Side-chain choices for a minibinder against a YCII-related protein

The target is a YCII-related domain-containing protein from Alphaproteobacteria, or possibly one domain of it. The binding site is a helical surface rich in alanine and glutamate, bordered by loops.

Target sequence: MGVIPEGHTLFVVDIEYVVPFEQIEPVLEPHMAFVKQGYADGHFLCSGPKNPRTGGIVIAIGETLAAIEALMAEDPFVSAGVVKVQITEFAASNRHPVLV

Starting minibinder, 77 residues: SESDELRRKVRFLRGAIARMKANLRKVAKQIKEEGDKKELADLKEMQAKYKGILRRLQEDLGEAKRQLAEAEEEEAR

In silico complex, binder last:
Amino acid sequence: MGVIPEGHTLFVVDIEYVVPFEQIEPVLEPHMAFVKQGYADGHFLCSGPKNPRTGGIVIAIGETLAAIEALMAEDPFVSAGVVKVQITEFAASNRHPVLV
Amino acid sequence: SESDELRRKVRFLRGAIARMKANLRKVAKQIKEEGDKKELADLKEMQAKYKGILRRLQEDLGEAKRQLAEAEEEEAR
């Protein structure tokens, strides 16, 4: 099975901080645990902070938009109300050979 | 097989629905315990968003179940 299983598409999860970083910092460890579990469960392809660091990006793998929305609702950043999240689905029609 | 893939999708969607229902129960409890007007408004907005996601998950599940039934019928011929 390839990195992006049949029937799955990709999702850009655009995370924007809506509070100063001092209020982000206490939630960072729980957030990173959520991210680690997402990778372990096969939901995430790659992720990291934006430059400049106004938030982060997660590239998620999933079968429907609603499923990825439900997954991200469990993110401690989201439940703590310290970010806003925009999710965009896209087809990986053109991709680097290592992703096949 | 197509039916095997669809069974996996149905199981996955059922799990996502269960988790979202649990999230909604948590938000409902927070709403009952919150006294601040601004925080209450924010919690109700989150609740509405989560209810919308749940509705779409249920629609996705319904479609996956229809596709599964069709695949099982075709594979039984």

The target's helices contribute A66, A67, E69, A70, A73, E74, V78, S79 and A80 to the site, and its loops add E6, G7, E63, T64 and G81. The binder meets them with two helices. All structures and binding effects described here are computed, and none has been measured. Each candidate makes one edit to the working design, the best so far, and is compared with it.

Q: Binder K9, on helix 1, rests against target E63. What does K9H do?

A: It is predicted to destabilize the complex, and no reliable binding pose emerges. Histidine is shorter than lysine and mostly neutral, so it may suit this acidic loop less well. K9 stays.

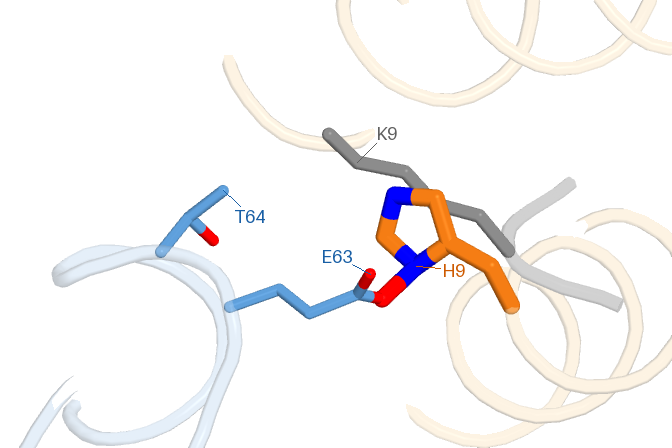
K9H near target E63 and T64, with the old side chain gray, the new one orange and target residues blue. The close-ups each come from a single predicted structure, whose polar contacts are dashed; the description keeps to bonds found in a majority of the models.

Q: Binder E5, on helix 1, lies close to target E6, which shares its negative charge. How does E5R fare?

A: This edit is predicted to stabilize the complex and enters the working design. R5 lies against target E6, and replacing a repulsive charge with a complementary one is the likely benefit.

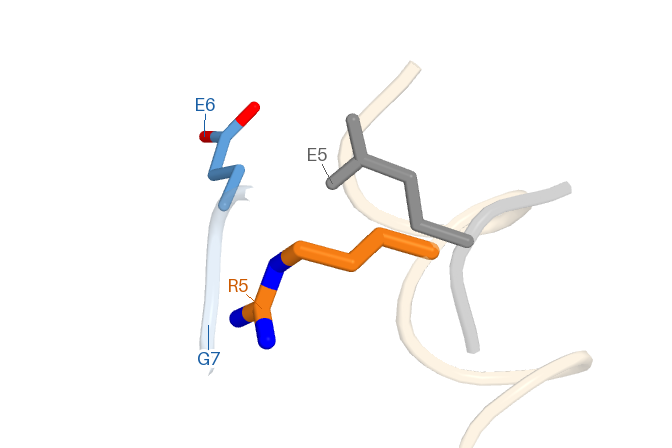
E5R beside target E6 and G7.

Q: On helix 2, binder L57 sits on target A66 and A67. What follows from L57F?

A: A large destabilization is predicted, so L57 remains. The candidate cannot be placed on the target with confidence. Leucine probably fits closely over these alanines, leaving too little room for a rigid ring.

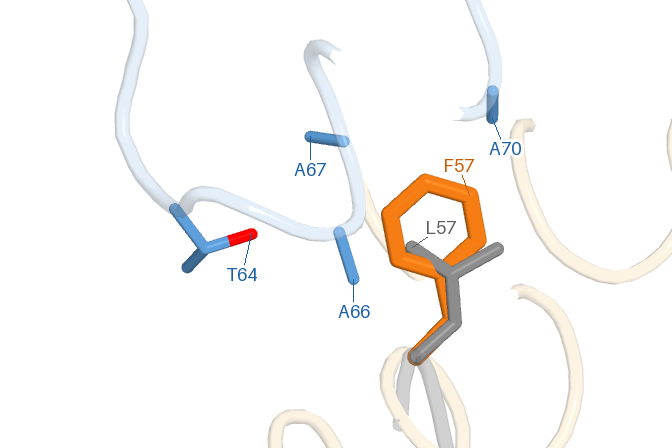
L57F laid onto the earlier design's pose, with target T64, A66, A67 and A70.

Q: Binder Y50, on helix 2, touches target A73. What is the effect of Y50I?

A: The edit is predicted to destabilize the complex and is dropped. I50 has no lasting contact with the target, although binder M20 picks up one with target A73. Isoleucine seems too short to span the gap that the ring fills.

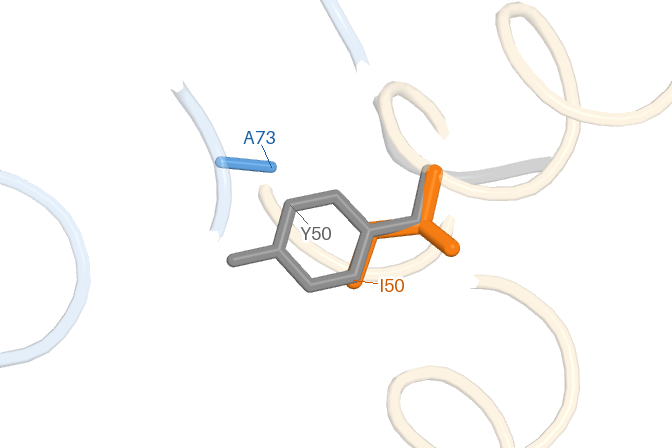
Y50I next to target A73.

Q: Binder V10, on helix 1, makes no consistent target contact. What happens with V10I?

A: Predicted stability is essentially unchanged, and the working design keeps V10. I10 also stays clear of the target, which probably explains why the extra carbon matters so little.

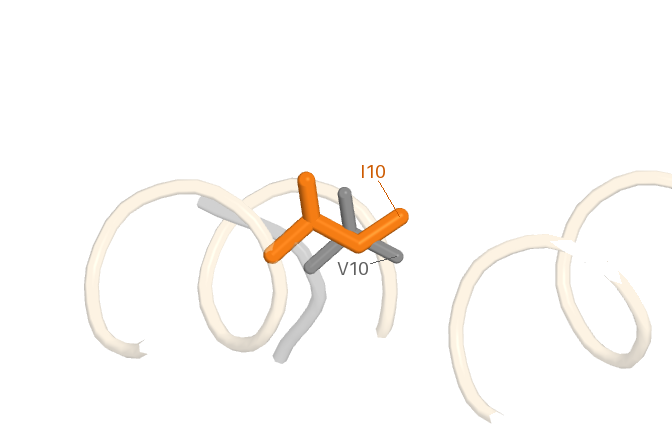
V10I, with no target residue near enough to draw.

Q: With R5 in place, binder K9 still contacts target E63. How does K9H do in this setting?

A: Again it is predicted to destabilize the complex, and lysine is retained. Here H9 does touch target E63, while binder L57 loses its contact with target A67. Touching the glutamate is apparently no substitute for lysine's combination of charge and shape.

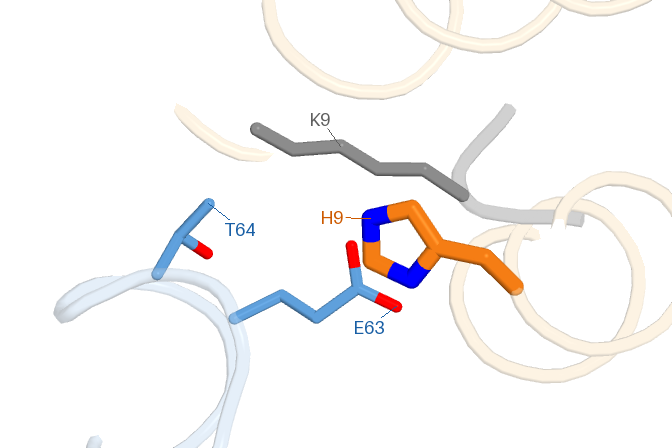
K9H alongside target E63 and T64.

Q: Binder D42, on helix 2, has no regular partner on the target. What does D42R change?

A: It is predicted to stabilize the complex greatly, and this candidate becomes the working design. R42 reaches target G81. The longer side chain likely extends the interface, and the charge reversal may also suit the generally acidic site.

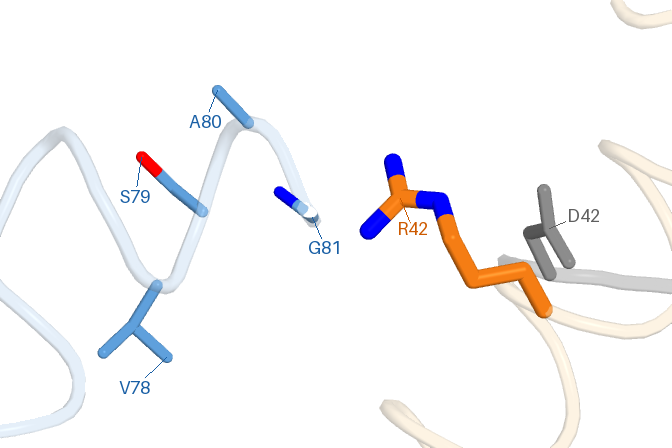
D42R with target V78, S79, A80 and G81.

Q: Binder M46, on helix 2, only grazes target V78 and S79. How does M46I compare?

A: The prediction is a destabilized complex, so M46 stays. I46 makes no sustained target contact, and binder R42 comes away from target G81. Methionine's long, flexible chain may support this end of the interface despite its light touch.

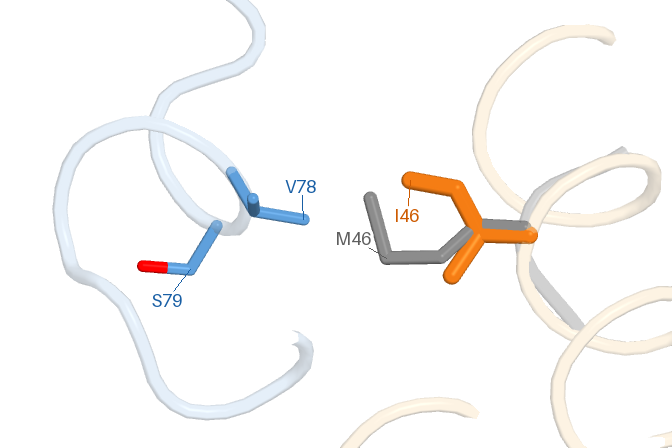
M46I near target V78 and S79.

Q: Binder Y50 leans on target A73. What comes of removing its hydroxyl with Y50F?

A: The edit is predicted to stabilize the complex and is carried forward. F50 contacts both A73 and V78 of the target, and binder N23 gains a hydrogen bond to the backbone of target A73. Together with Y50I, this suggests that the patch prefers a ring's reach without a polar tip.

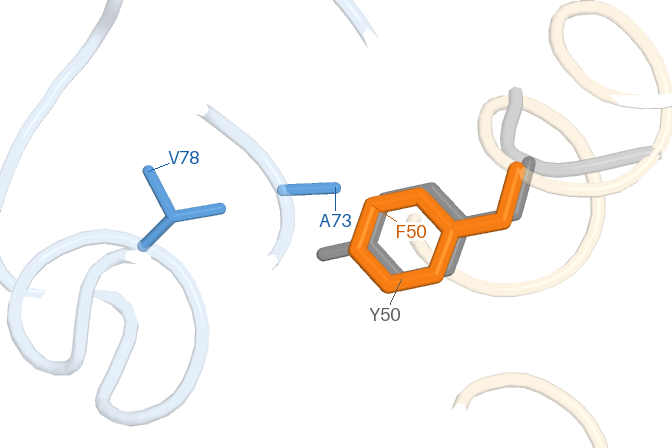
Y50F beside target A73 and V78.

Q: K9Y puts tyrosine where the binder's lysine meets target E63. What is the result?

A: It is predicted to destabilize the complex severely and is set aside. No dependable pose is found. As with histidine, a ring with no positive charge may be a poor partner for the glutamate.

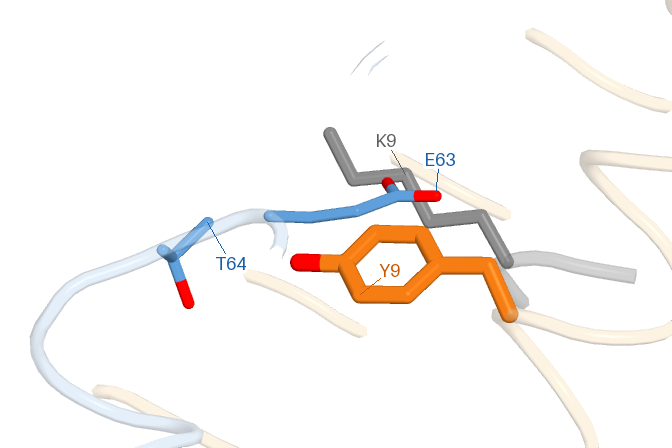
K9Y with target E63 and T64.

Q: Binder M20, on helix 1, presses against target A70. What does M20V do?

A: Strong destabilization is predicted, and M20 is kept. V20 only brushes target A70, binder F12 loses contact with target H43, and binder N23 loses its hydrogen bond to target A73. Short, branched valine probably cannot fill the space as methionine does.

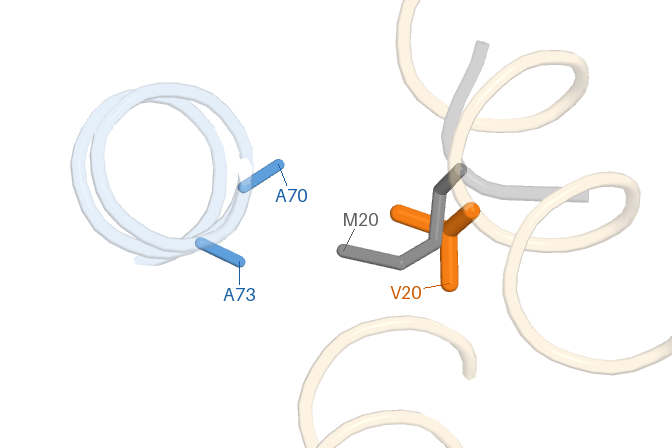
M20V near target A70 and A73.

Q: K9R keeps the positive charge on the binder residue that touches target E63. How does it fare?

A: This candidate is predicted to destabilize the complex sharply, so K9 remains. R9 keeps the contact and forms a salt bridge with target E63, while binder N23 loses its backbone hydrogen bond. The local contacts do not explain so large a penalty, but charge alone appears insufficient here.

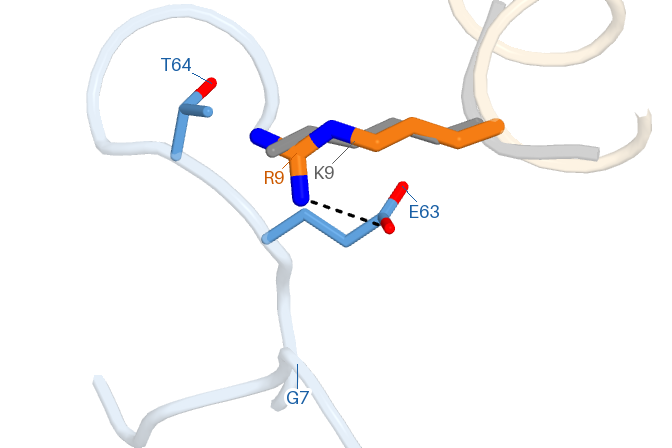
K9R among target G7, E63 and T64.

Q: Binder I53, on helix 2, lies across target E69 and A70. What happens with I53W?

A: The complex is predicted to be heavily destabilized, and I53 stays. The binder's placement becomes uncertain. Tryptophan is probably too bulky for a spot where the binder and target helices approach closely.

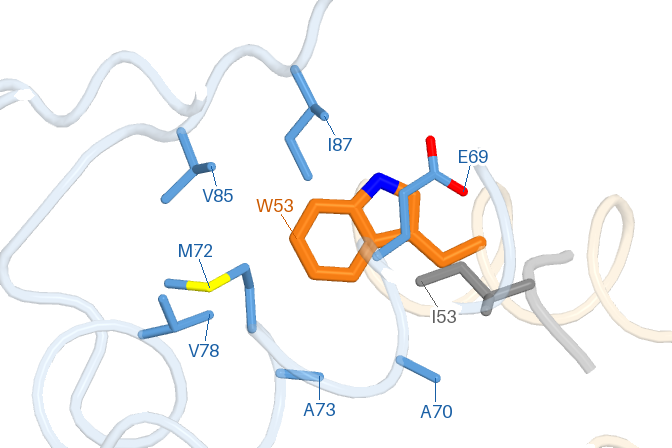
I53W with target E69, A70, M72, A73 and nearby residues.

Q: M20I exchanges the binder's methionine on target A70 for a nonpolar residue of similar volume. What is the effect?

A: It is predicted to destabilize the complex greatly and is not kept. I20 still sits against target A70, but the hydrogen bond from binder N23 to target A73 disappears. Both isoleucine and valine branch next to the backbone, so methionine's unbranched reach may be what matters.

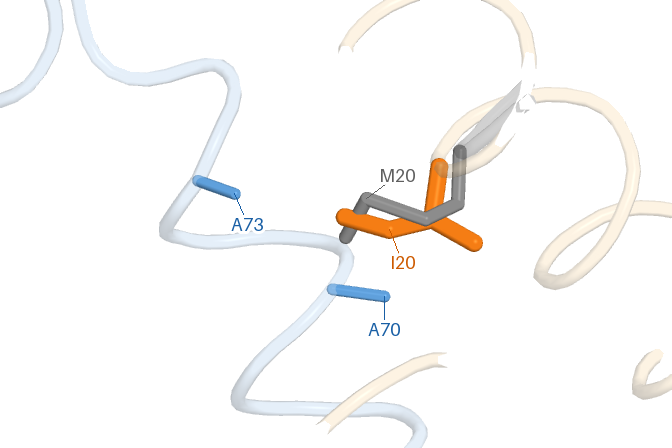
M20I beside target A70 and A73.

Q: Binder D60, on helix 2, touches target T64 and hydrogen-bonds to it. What follows from D60A?

A: A large destabilization is predicted, leaving D60 in place. A60 scarcely reaches target T64, and binder N23 loses its hydrogen bond too. Binder E2 no longer lies near the like-charged target E6, but that relief seems outweighed by the missing polar contacts.

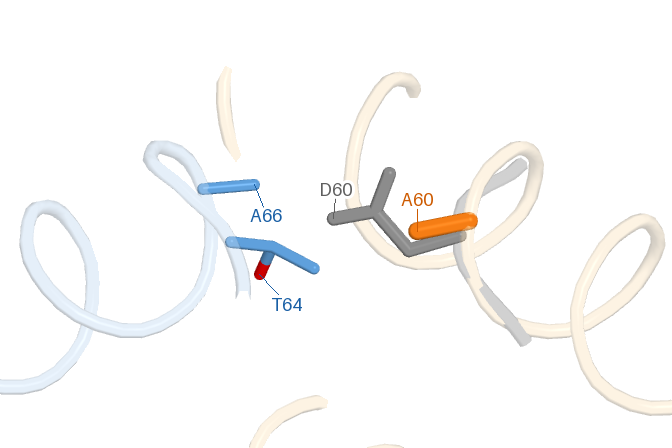
D60A near target T64 and A66.

Q: D60Y replaces the binder's hydrogen-bond partner for target T64 with a hydroxyl-bearing ring. How does it compare?

A: It is predicted to destabilize the complex strongly and is discarded. The candidate has no trustworthy pose. Since both a smaller and a larger replacement do badly, aspartate's short polar group probably meets target T64 at a favorable distance.

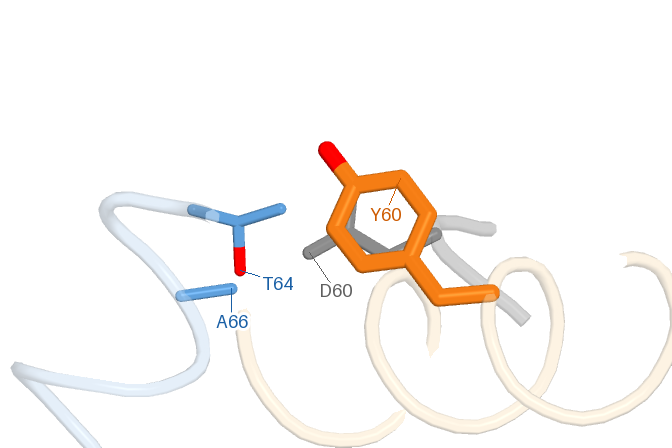
D60Y with target T64 and A66.

Q: Binder L57 covers target A66 and A67. What does L57W do?

A: The prediction is severe destabilization, and leucine is retained. As with phenylalanine, no clear binding arrangement emerges, which supports the idea that aromatic bulk crowds this position.

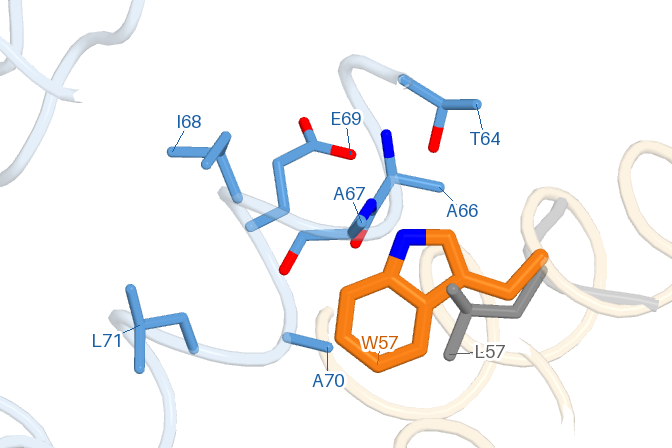
L57W laid onto the earlier design's pose, with target A66, A67, A70 and their neighbors.

Q: Binder F12, on helix 1, rests on target H43 and A67. What is the outcome of F12N?

A: The edit is predicted to stabilize the complex and joins the working design. N12 gives up both of the ring's contacts and hydrogen-bonds to target E63. A small polar side chain may suit the edge of this acidic loop better than a hydrophobic ring does.

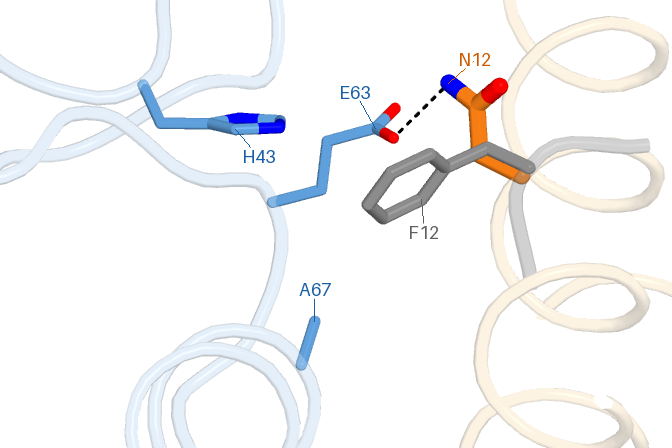
F12N among target H43, E63 and A67.

The best design overall carries E5R, F12N, D42R and Y50F. Its complex is predicted to be far more stable than that of the starting design, and its interface is modelled with confidence.

Final sequence: SESDRLRRKVRNLRGAIARMKANLRKVAKQIKEEGDKKELARLKEMQAKFKGILRRLQEDLGEAKRQLAEAEEEEAR

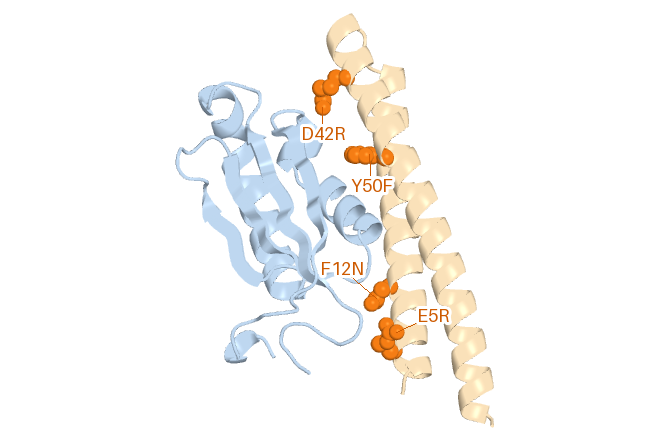
The whole final complex, with the target pale blue, the binder pale orange and side chains that differ from the start as orange spheres.

Over the target's alanine-rich helical surface, the predictions favor closely fitted nonpolar side chains. On the binder, these are unbranched M20 on target A70, I53 on target E69 and A70, L57 on target A66 and A67, and the F50 ring on target A73 and V78.

Around that center, they favor positive and polar partners. Binder R5 and K9 meet target E6 and E63, while binder R19 and R56, neither of them varied, form salt bridges with target E74 and E69. Binder N12, N23 and D60 hydrogen-bond to target E63, the A73 backbone and T64, respectively. In the final model, binder R42 touches target G81 and hydrogen-bonds to the backbone of target S79.

The predictions argue against aromatic bulk at binder positions 53, 57 and 60, branching next to the backbone at 20, 46 and 50, and negative charge at 5 and 42. They also disfavor trimming D60 to alanine or replacing K9 with histidine, tyrosine or even arginine.